# Fitting a minibinder to YbeY

The surface this minibinder covers on endoribonuclease YbeY, from the Parcubacteria group, is a stretch of beta sheet bordered by helices and loops. It offers aromatic rings, charged side chains and a strand edge open to backbone hydrogen bonds.

Target sequence: MTPAYVSFFRRRFPAGLRAQLPRMIQVIPVSSARSQVLNRVYRGRSKATNVLSFRYGKEYGEIIICPEVIRRETHNAGLDARFQTARMVLHGMIHLSGLHHEESQGADGRTLRLEARLLDAARHSQRPRHTRIATPTRA

Starting binder, 64 residues: MTEKEFWEKIGKGIKKLNKLLEKQGEEPNGSADEYLIEIKKLGLASKKIVKRLEKIIKNPKVYY

Here is the predicted structure of the unmutated complex.
Amino acid sequence: MTPAYVSFFRRRFPAGLRAQLPRMIQVIPVSSARSQVLNRVYRGRSKATNVLSFRYGKEYGEIIICPEVIRRETHNAGLDARFQTARMVLHGMIHLSGLHHEESQGADGRTLRLEARLLDAARHSQRPRHTRIATPTRA
Amino acid sequence: MTEKEFWEKIGKGIKKLNKLLEKQGEEPNGSADEYLIEIKKLGLASKKIVKRLEKIIKNPKVYY
Repeated sequence: MTPAYVSFFRRRFPAGLRAQLPRMIQVIPVSSARSQVLNRVYRGRSKATNVLSFRYGKEYGEIIICPEVIRRETHNAGLDARFQTARMVLHGMIHLSGLHHEESQGADGRTLRLEARLLDAARHSQRPRHTRIATPTRA
Repeated sequence: MTEKEFWEKIGKGIKKLNKLLEKQGEEPNGSADEYLIEIKKLGLASKKIVKRLEKIIKNPKVYY
């Protein structure tokens, strides 16, 4: 389910940003303990976090999600955990496309508009015919 | 081996590791650095591949 979000979002990225994405992207769910270690080593933070993204050159990227943190934050906010996981994957992909390194800043930036548009596409396609996210109901 | 060929091998190995963990009822923890630990422990890759992966893992670009 989570890996299928990568191909769903990739084909819907604007062409310029899509070209900047790593050739291979893996989404890897980890425990809170593992997330905490990674967050400490790479960010100097003492807590587990919902998502970290790692880029290894042109060819490979990882989107490390922590389902425990996502579930807790989603529960506290009263939201659907499956949808928040898609949001974390998309957030990681936007960073891996390099948009975060450009001049887009603040709440109204290109990043927020792209996130909103692609998340809306995911909501509209909760039973997609051509993805691995779910068994299609009818073609 | 090219960078593309290298990551195709490593990426497939990571996917296999995570599938194995799922079959055993374990949480997937198989990021690239966890995969490095596993292939070193089990001798599953040449010393060249191991050293190359070690170098790459030390300096990723990280986003949050």

Every structure and effect here comes from computational prediction of the interface, and none is measured. Each variant is built on and compared with the working design, the best one so far. Replacements are always in the binder.

## 1. Trp7 and Ser31

Q: Binder Trp7, in the first helix, rests against target Tyr56, Glu59 and Tyr60, while binder Ser31, in a loop, hydrogen-bonds to target Arg34. Should changing tryptophan 7 to serine and serine 31 to tyrosine improve the binder?

A: No, expect a steep decline. The binder has no reliable predicted placement. Losing the large ring may be responsible, though the replacements cannot be separated.

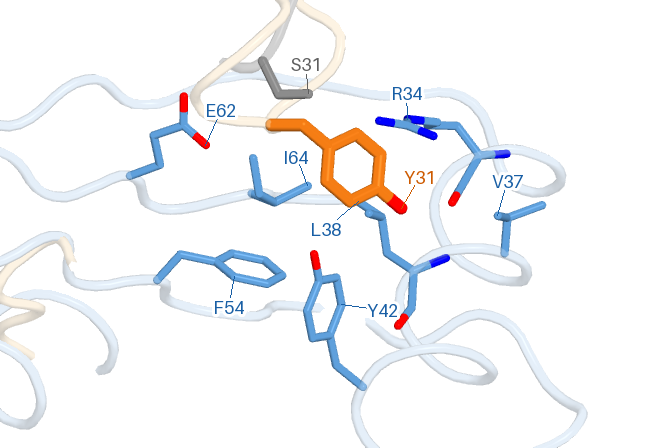
Serine 31 to tyrosine, overlaid on the earlier pose near target Arg34 and Phe54, with the old side chain gray, the new orange and target residues blue. Each close-up shows one of several predicted models, with close polar atoms joined by dashes; the discussion ignores those that don't recur across predictions.

## 2. Ile14 and Ala32

Q: Binder Ile14 grazes the target's sheet, and Ala32, in the second helix, makes a backbone hydrogen bond to target Glu62. Isoleucine 14 to leucine with alanine 32 to asparagine: keep, cut or indifferent?

A: Cut; predicted binding worsens greatly. No convincing complex forms. Asparagine may crowd a close backbone approach, although leucine could contribute.

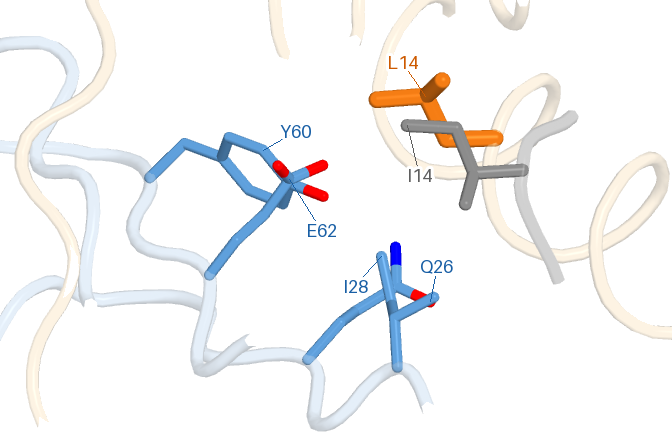
Isoleucine 14 to leucine, overlaid on the earlier pose near target Gln26, Ile28 and Tyr60.

## 3. Trp7 and Ala32

Q: Binder Trp7 lies against the target's Tyr56 and Tyr60 patch, and Ala32 bonds to target Glu62. Which way do tryptophan 7 to tyrosine and alanine 32 to asparagine shift affinity?

A: Sharply downward, by prediction, with the pose left uncertain. Because Asn32 appears again, this cannot show whether a smaller aromatic ring would suffice.

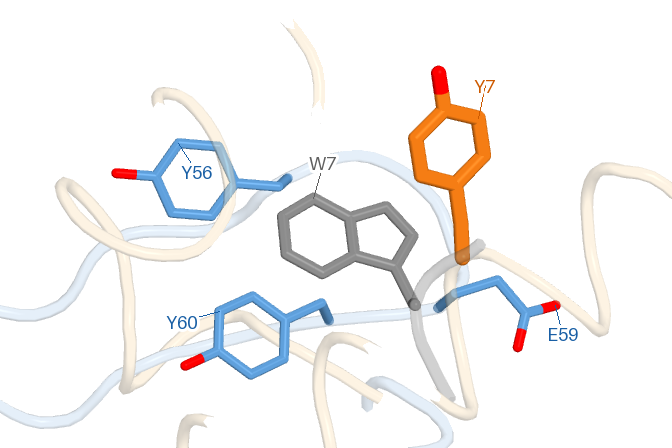
Tryptophan 7 to tyrosine, overlaid on the earlier pose near target Tyr56, Glu59 and Tyr60.

## 4. Lys15 and Asp33

Q: Binder Lys15 touches target Gln26, and Asp33 forms a salt bridge with target Arg34. After lysine 15 to leucine and aspartate 33 to asparagine, is binding more or less avid?

A: Apparently neither; predicted binding is about the same, so the working design stays. Leu15 finds no steady contact and Asn33 only brushes target Arg34, suggesting both old interactions are dispensable.

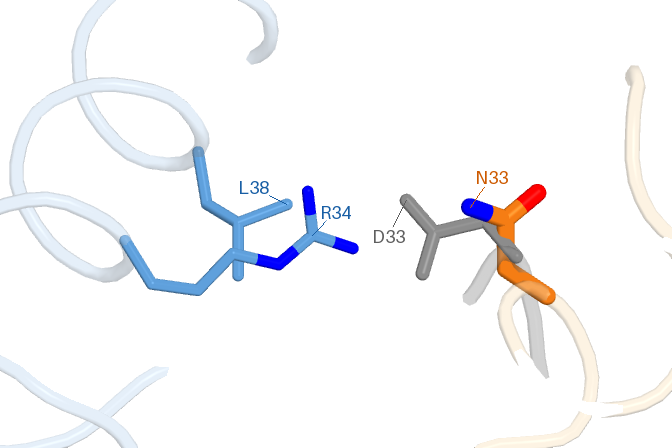
Aspartate 33 to asparagine beside target Arg34 and Leu38.

## 5. Trp7 and Lys61

Q: Binder Trp7 covers the tyrosine patch, while Lys61, in the binder's strand, pairs backbones with target Arg55. Can tryptophan 7 to lysine with lysine 61 to arginine out-bind the working design?

A: No, it is predicted to fall far short, with no dependable pose. Arginine can make the same backbone bonds, so the missing ring is the likelier cause.

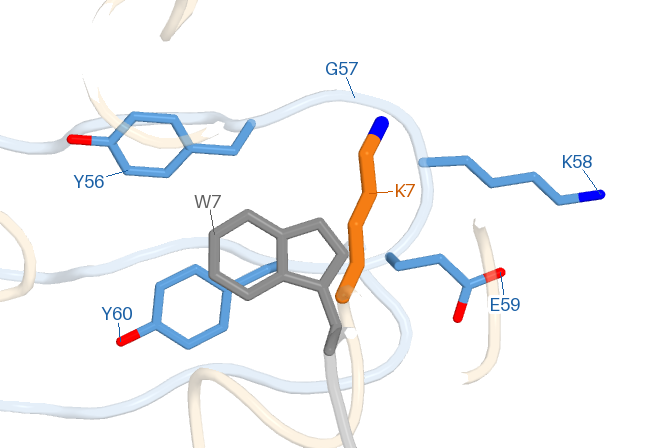
Tryptophan 7 to lysine, overlaid on the earlier pose near target Tyr56, Glu59 and Tyr60.

## 6. Trp7 and Asn29

Q: Binder Trp7 meets the same patch, and loop residue Asn29 hydrogen-bonds to the backbone of target Ser31. How do tryptophan 7 to isoleucine and asparagine 29 to leucine affect the bound state?

A: The modelled bound state is strongly destabilised, and its geometry is unclear. A greasy side chain may be no substitute for a broad ring, though leucine also removes a polar group.

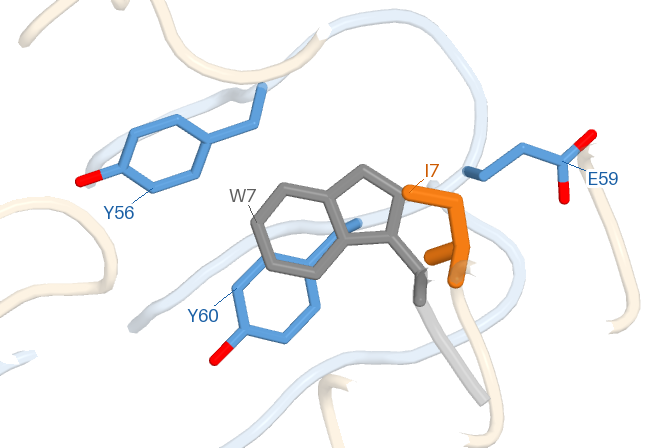
Tryptophan 7 to isoleucine with target Tyr56, Glu59 and Tyr60.

## 7. Glu8

Q: Binder Glu8, in the first helix, scarcely reaches target Met24. Should glutamate 8 to glutamine bring an improvement?

A: No, expect no meaningful change, and the working design stands. Gln8 is equally peripheral, so this charge seems unimportant.

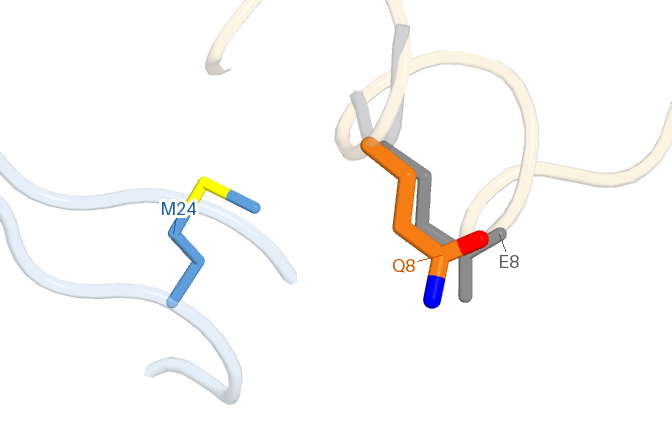
Glutamate 8 to glutamine near target Met24.

## 8. Tyr64

Q: The binder's terminal Tyr64 leans on target Arg43. What is the call on tyrosine 64 to histidine: keep, cut or indifferent?

A: Keep; predicted binding improves, and His64 enters the working design. It retains target Arg43, hydrogen-bonds to target Thr49, and bonds through its backbone to target His91 and His95. Binder Val62 also gains contact with Arg43. The smaller polar ring probably lets the tail settle closer.

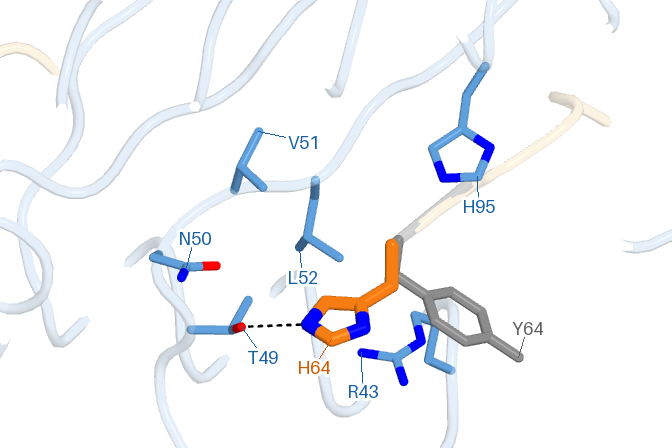
Tyrosine 64 to histidine among target Arg43, Thr49 and His95.

## 9. Asp33 and Tyr63

Q: Binder Asp33 now only skims target Arg34, Leu38 and Tyr42. Binder Tyr63 pairs backbones with target Ser53 and packs against it and target His95, Leu96 and His100. Where do aspartate 33 to valine and tyrosine 63 to histidine send affinity?

A: Downward; predicted affinity drops steeply. Val33 makes only glancing contacts. His63 keeps the backbone pairing but loses packing with target Ser53 and Leu96, which may outweigh a new bond from binder His64 to target Asn50.

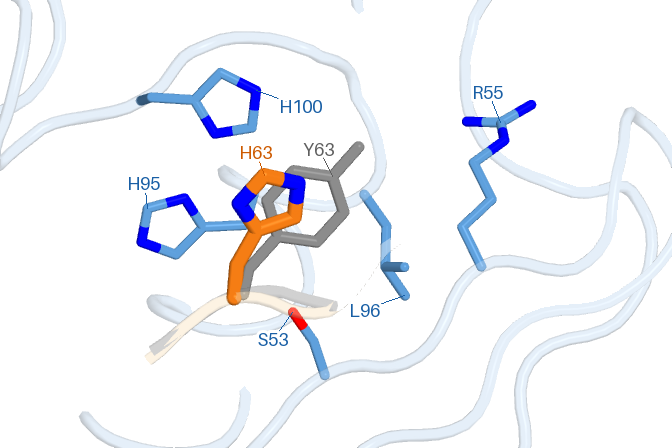
Tyrosine 63 to histidine near target Ser53, His95, Leu96 and His100.

## 10. Ala32

Q: Binder Ala32 now touches target Tyr56 besides bonding to target Glu62. After alanine 32 to glycine, does the binder hold on more or less avidly?

A: Far less avidly, the prediction suggests, and no trustworthy pose remains. The methyl group probably supplies both packing and helix stability.

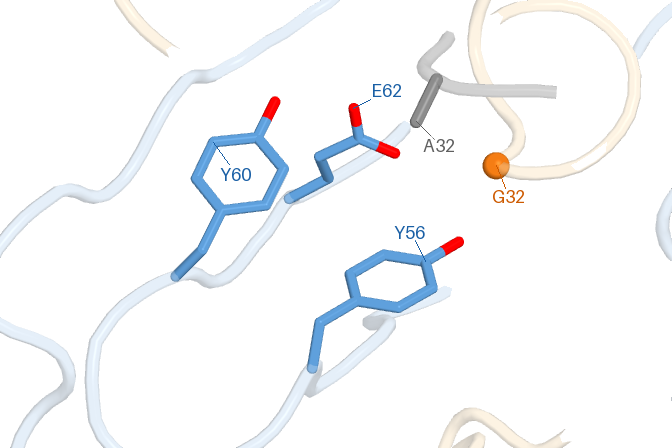
Alanine 32 to glycine beside target Tyr56, Tyr60 and Glu62.

## 11. Glu8

Q: Binder Glu8 still just grazes target Met24. Can the glutamate 8 to proline variant out-bind the working design?

A: No, predicted binding is far weaker, with no clear placement. Since glutamine is tolerated here, the likely cause is proline disrupting the helix that carries Trp7.

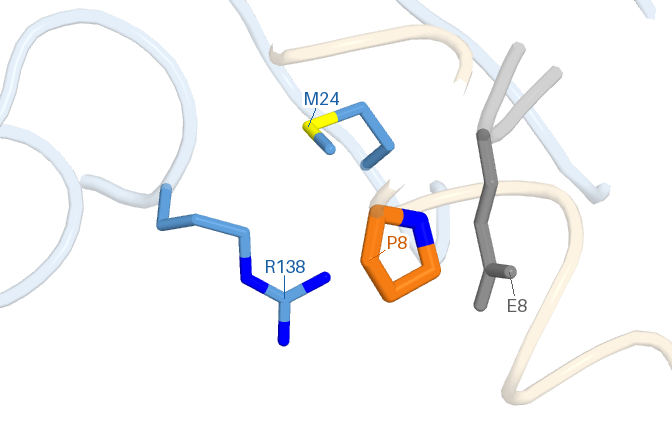
Glutamate 8 to proline with target Met24 and Arg138.

## 12. Gly11 and Pro60

Q: The backbone of binder Gly11, in the first helix, bonds to target Gln26, and loop residue Pro60 sits against target Tyr42, Phe54 and Tyr56. What do glycine 11 to asparagine and proline 60 to alanine do to the bound state?

A: It is predicted to be stabilised, and both replacements carry forward. Asn11 touches target Met24 and hydrogen-bonds to Gln26, while Ala60 keeps only target Tyr56. Binder Trp7 also reaches Met24, though Ile14, Lys15 and Glu27 lose contacts. The binder may be reseating itself, and neither replacement can claim the credit alone.

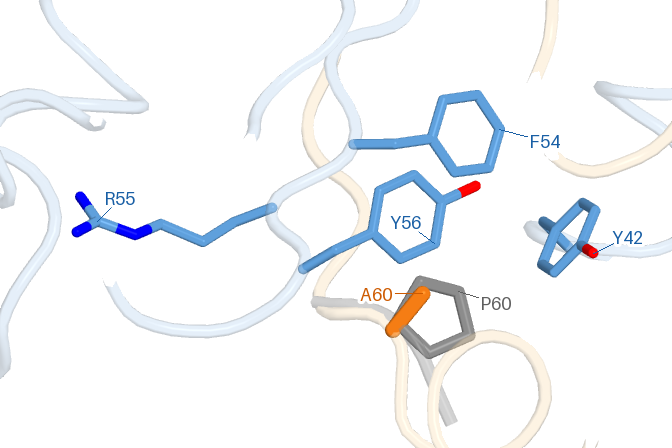
Proline 60 to alanine near target Tyr42, Phe54 and Tyr56.

## 13. Gly30

Q: Binder Gly30, in the loop before the second helix, lightly brushes target Ile28. Should we expect glycine 30 to leucine to help?

A: Yes, a large improvement is expected, and Leu30 joins the working design. It still hardly meets Ile28, while binder Asn11 trades its bond to target Gln26 for packing against target Tyr60. These contacts do not explain so large a gain; perhaps replacing glycine steadies the loop.

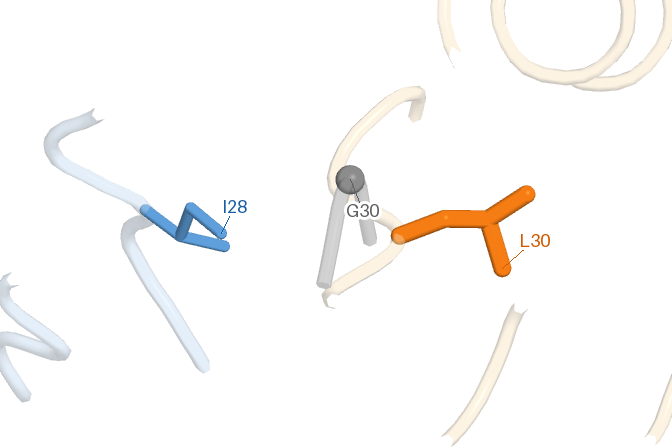
Glycine 30 to leucine beside target Ile28.

## 14. Asn11

Q: Binder Asn11 rests on target Tyr60. Asparagine 11 to tryptophan: keep, cut or indifferent?

A: Cut; predicted binding worsens. Trp11 spreads across target Met24, Gln26 and Tyr60, and binder Leu30 gains a backbone bond to Gln26. The added contacts leave the decline unexplained, though the bulk may disturb how the helix sits.

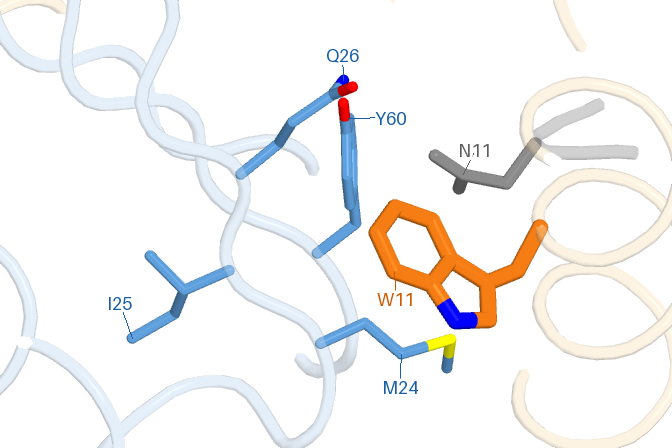
Asparagine 11 to tryptophan among target Met24, Gln26 and Tyr60.

## 15. Lys4 and Trp7

Q: Binder Lys4 skims target Arg23 and Glu59, while Trp7 presses on target Met24, Tyr56, Glu59 and Tyr60. Which way does affinity move with lysine 4 to asparagine and tryptophan 7 to asparagine?

A: Far downward, by prediction. Asn4 stays marginal, Asn7 keeps only target Tyr60, and binder Asn11 loses its packing there. The lost tryptophan surface is the probable cause.

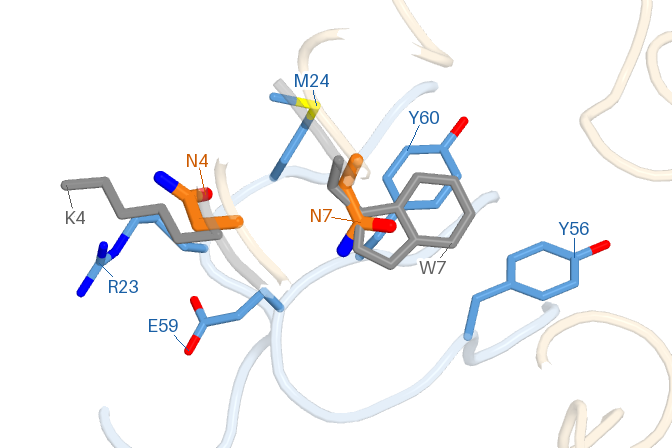
Tryptophan 7 to asparagine and lysine 4 to asparagine near target Arg23, Tyr56, Glu59 and Tyr60.

## 16. Glu3 and Asp33

Q: Binder Glu3 bonds to the backbone of target Lys58 and Glu59, close to the latter's like charge. Binder Asp33 again forms a salt bridge with target Arg34. After glutamate 3 to glycine and aspartate 33 to proline, is binding more or less avid?

A: More avid, the prediction indicates, and both are kept. Gly3 hardly contacts Glu59, Pro33 nestles against target Tyr42 and Phe54, and binder Glu27 and Glu34 gain packing. Relief of charge repulsion, new nonpolar contact or both could be responsible. Proline is often accommodated near the start of a helix, as here.

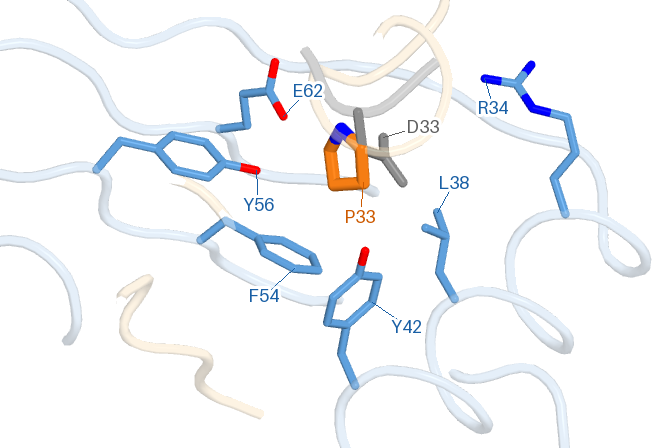
Aspartate 33 to proline near target Arg34, Tyr42 and Phe54.

## What YbeY wants from a binder

The best design comes from variant 16 and carries Gly3, Asn11, Leu30, Pro33, Ala60 and His64. It is predicted to bind far better than the start, with a confidently modelled interface.

Final sequence: MTGKEFWEKINKGIKKLNKLLEKQGEEPNLSAPEYLIEIKKLGLASKKIVKRLEKIIKNAKVYH

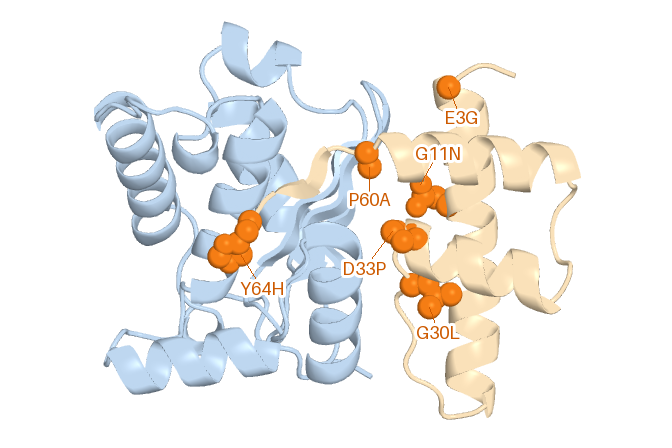
The whole final complex, with the target pale blue, the binder pale orange and side chains that differ from the start as orange spheres.

The predictions favor a broad aromatic ring at binder position 7, lying on target Tyr56, Glu59 and Tyr60. Every variant lacking this tryptophan fares far worse, although each carries another replacement too. Nearby, at position 11, they prefer a modest polar asparagine to tryptophan.

In the middle of the binder, they favor leucine over glycine at 30 and a small alanine at 32, close to target Tyr56 and Glu62. Proline at 33 appears to suit target Tyr42 and Phe54, while binder Glu27 and Glu34 pair with target Arg34.

At the tail, they favor a strand in which binder Lys61 and Tyr63 pair backbones with target Arg55 and Ser53, with nonpolar Val62 between them. Tyrosine looks preferable at 63, and histidine at 64, where it reaches target Thr49.

The predictions argue against shrinking Trp7, putting glycine or probably a larger residue at 32, and placing proline at 8. They also caution against judging by contacts alone: Trp11 touches more and does worse, while Leu30 touches little and helps greatly.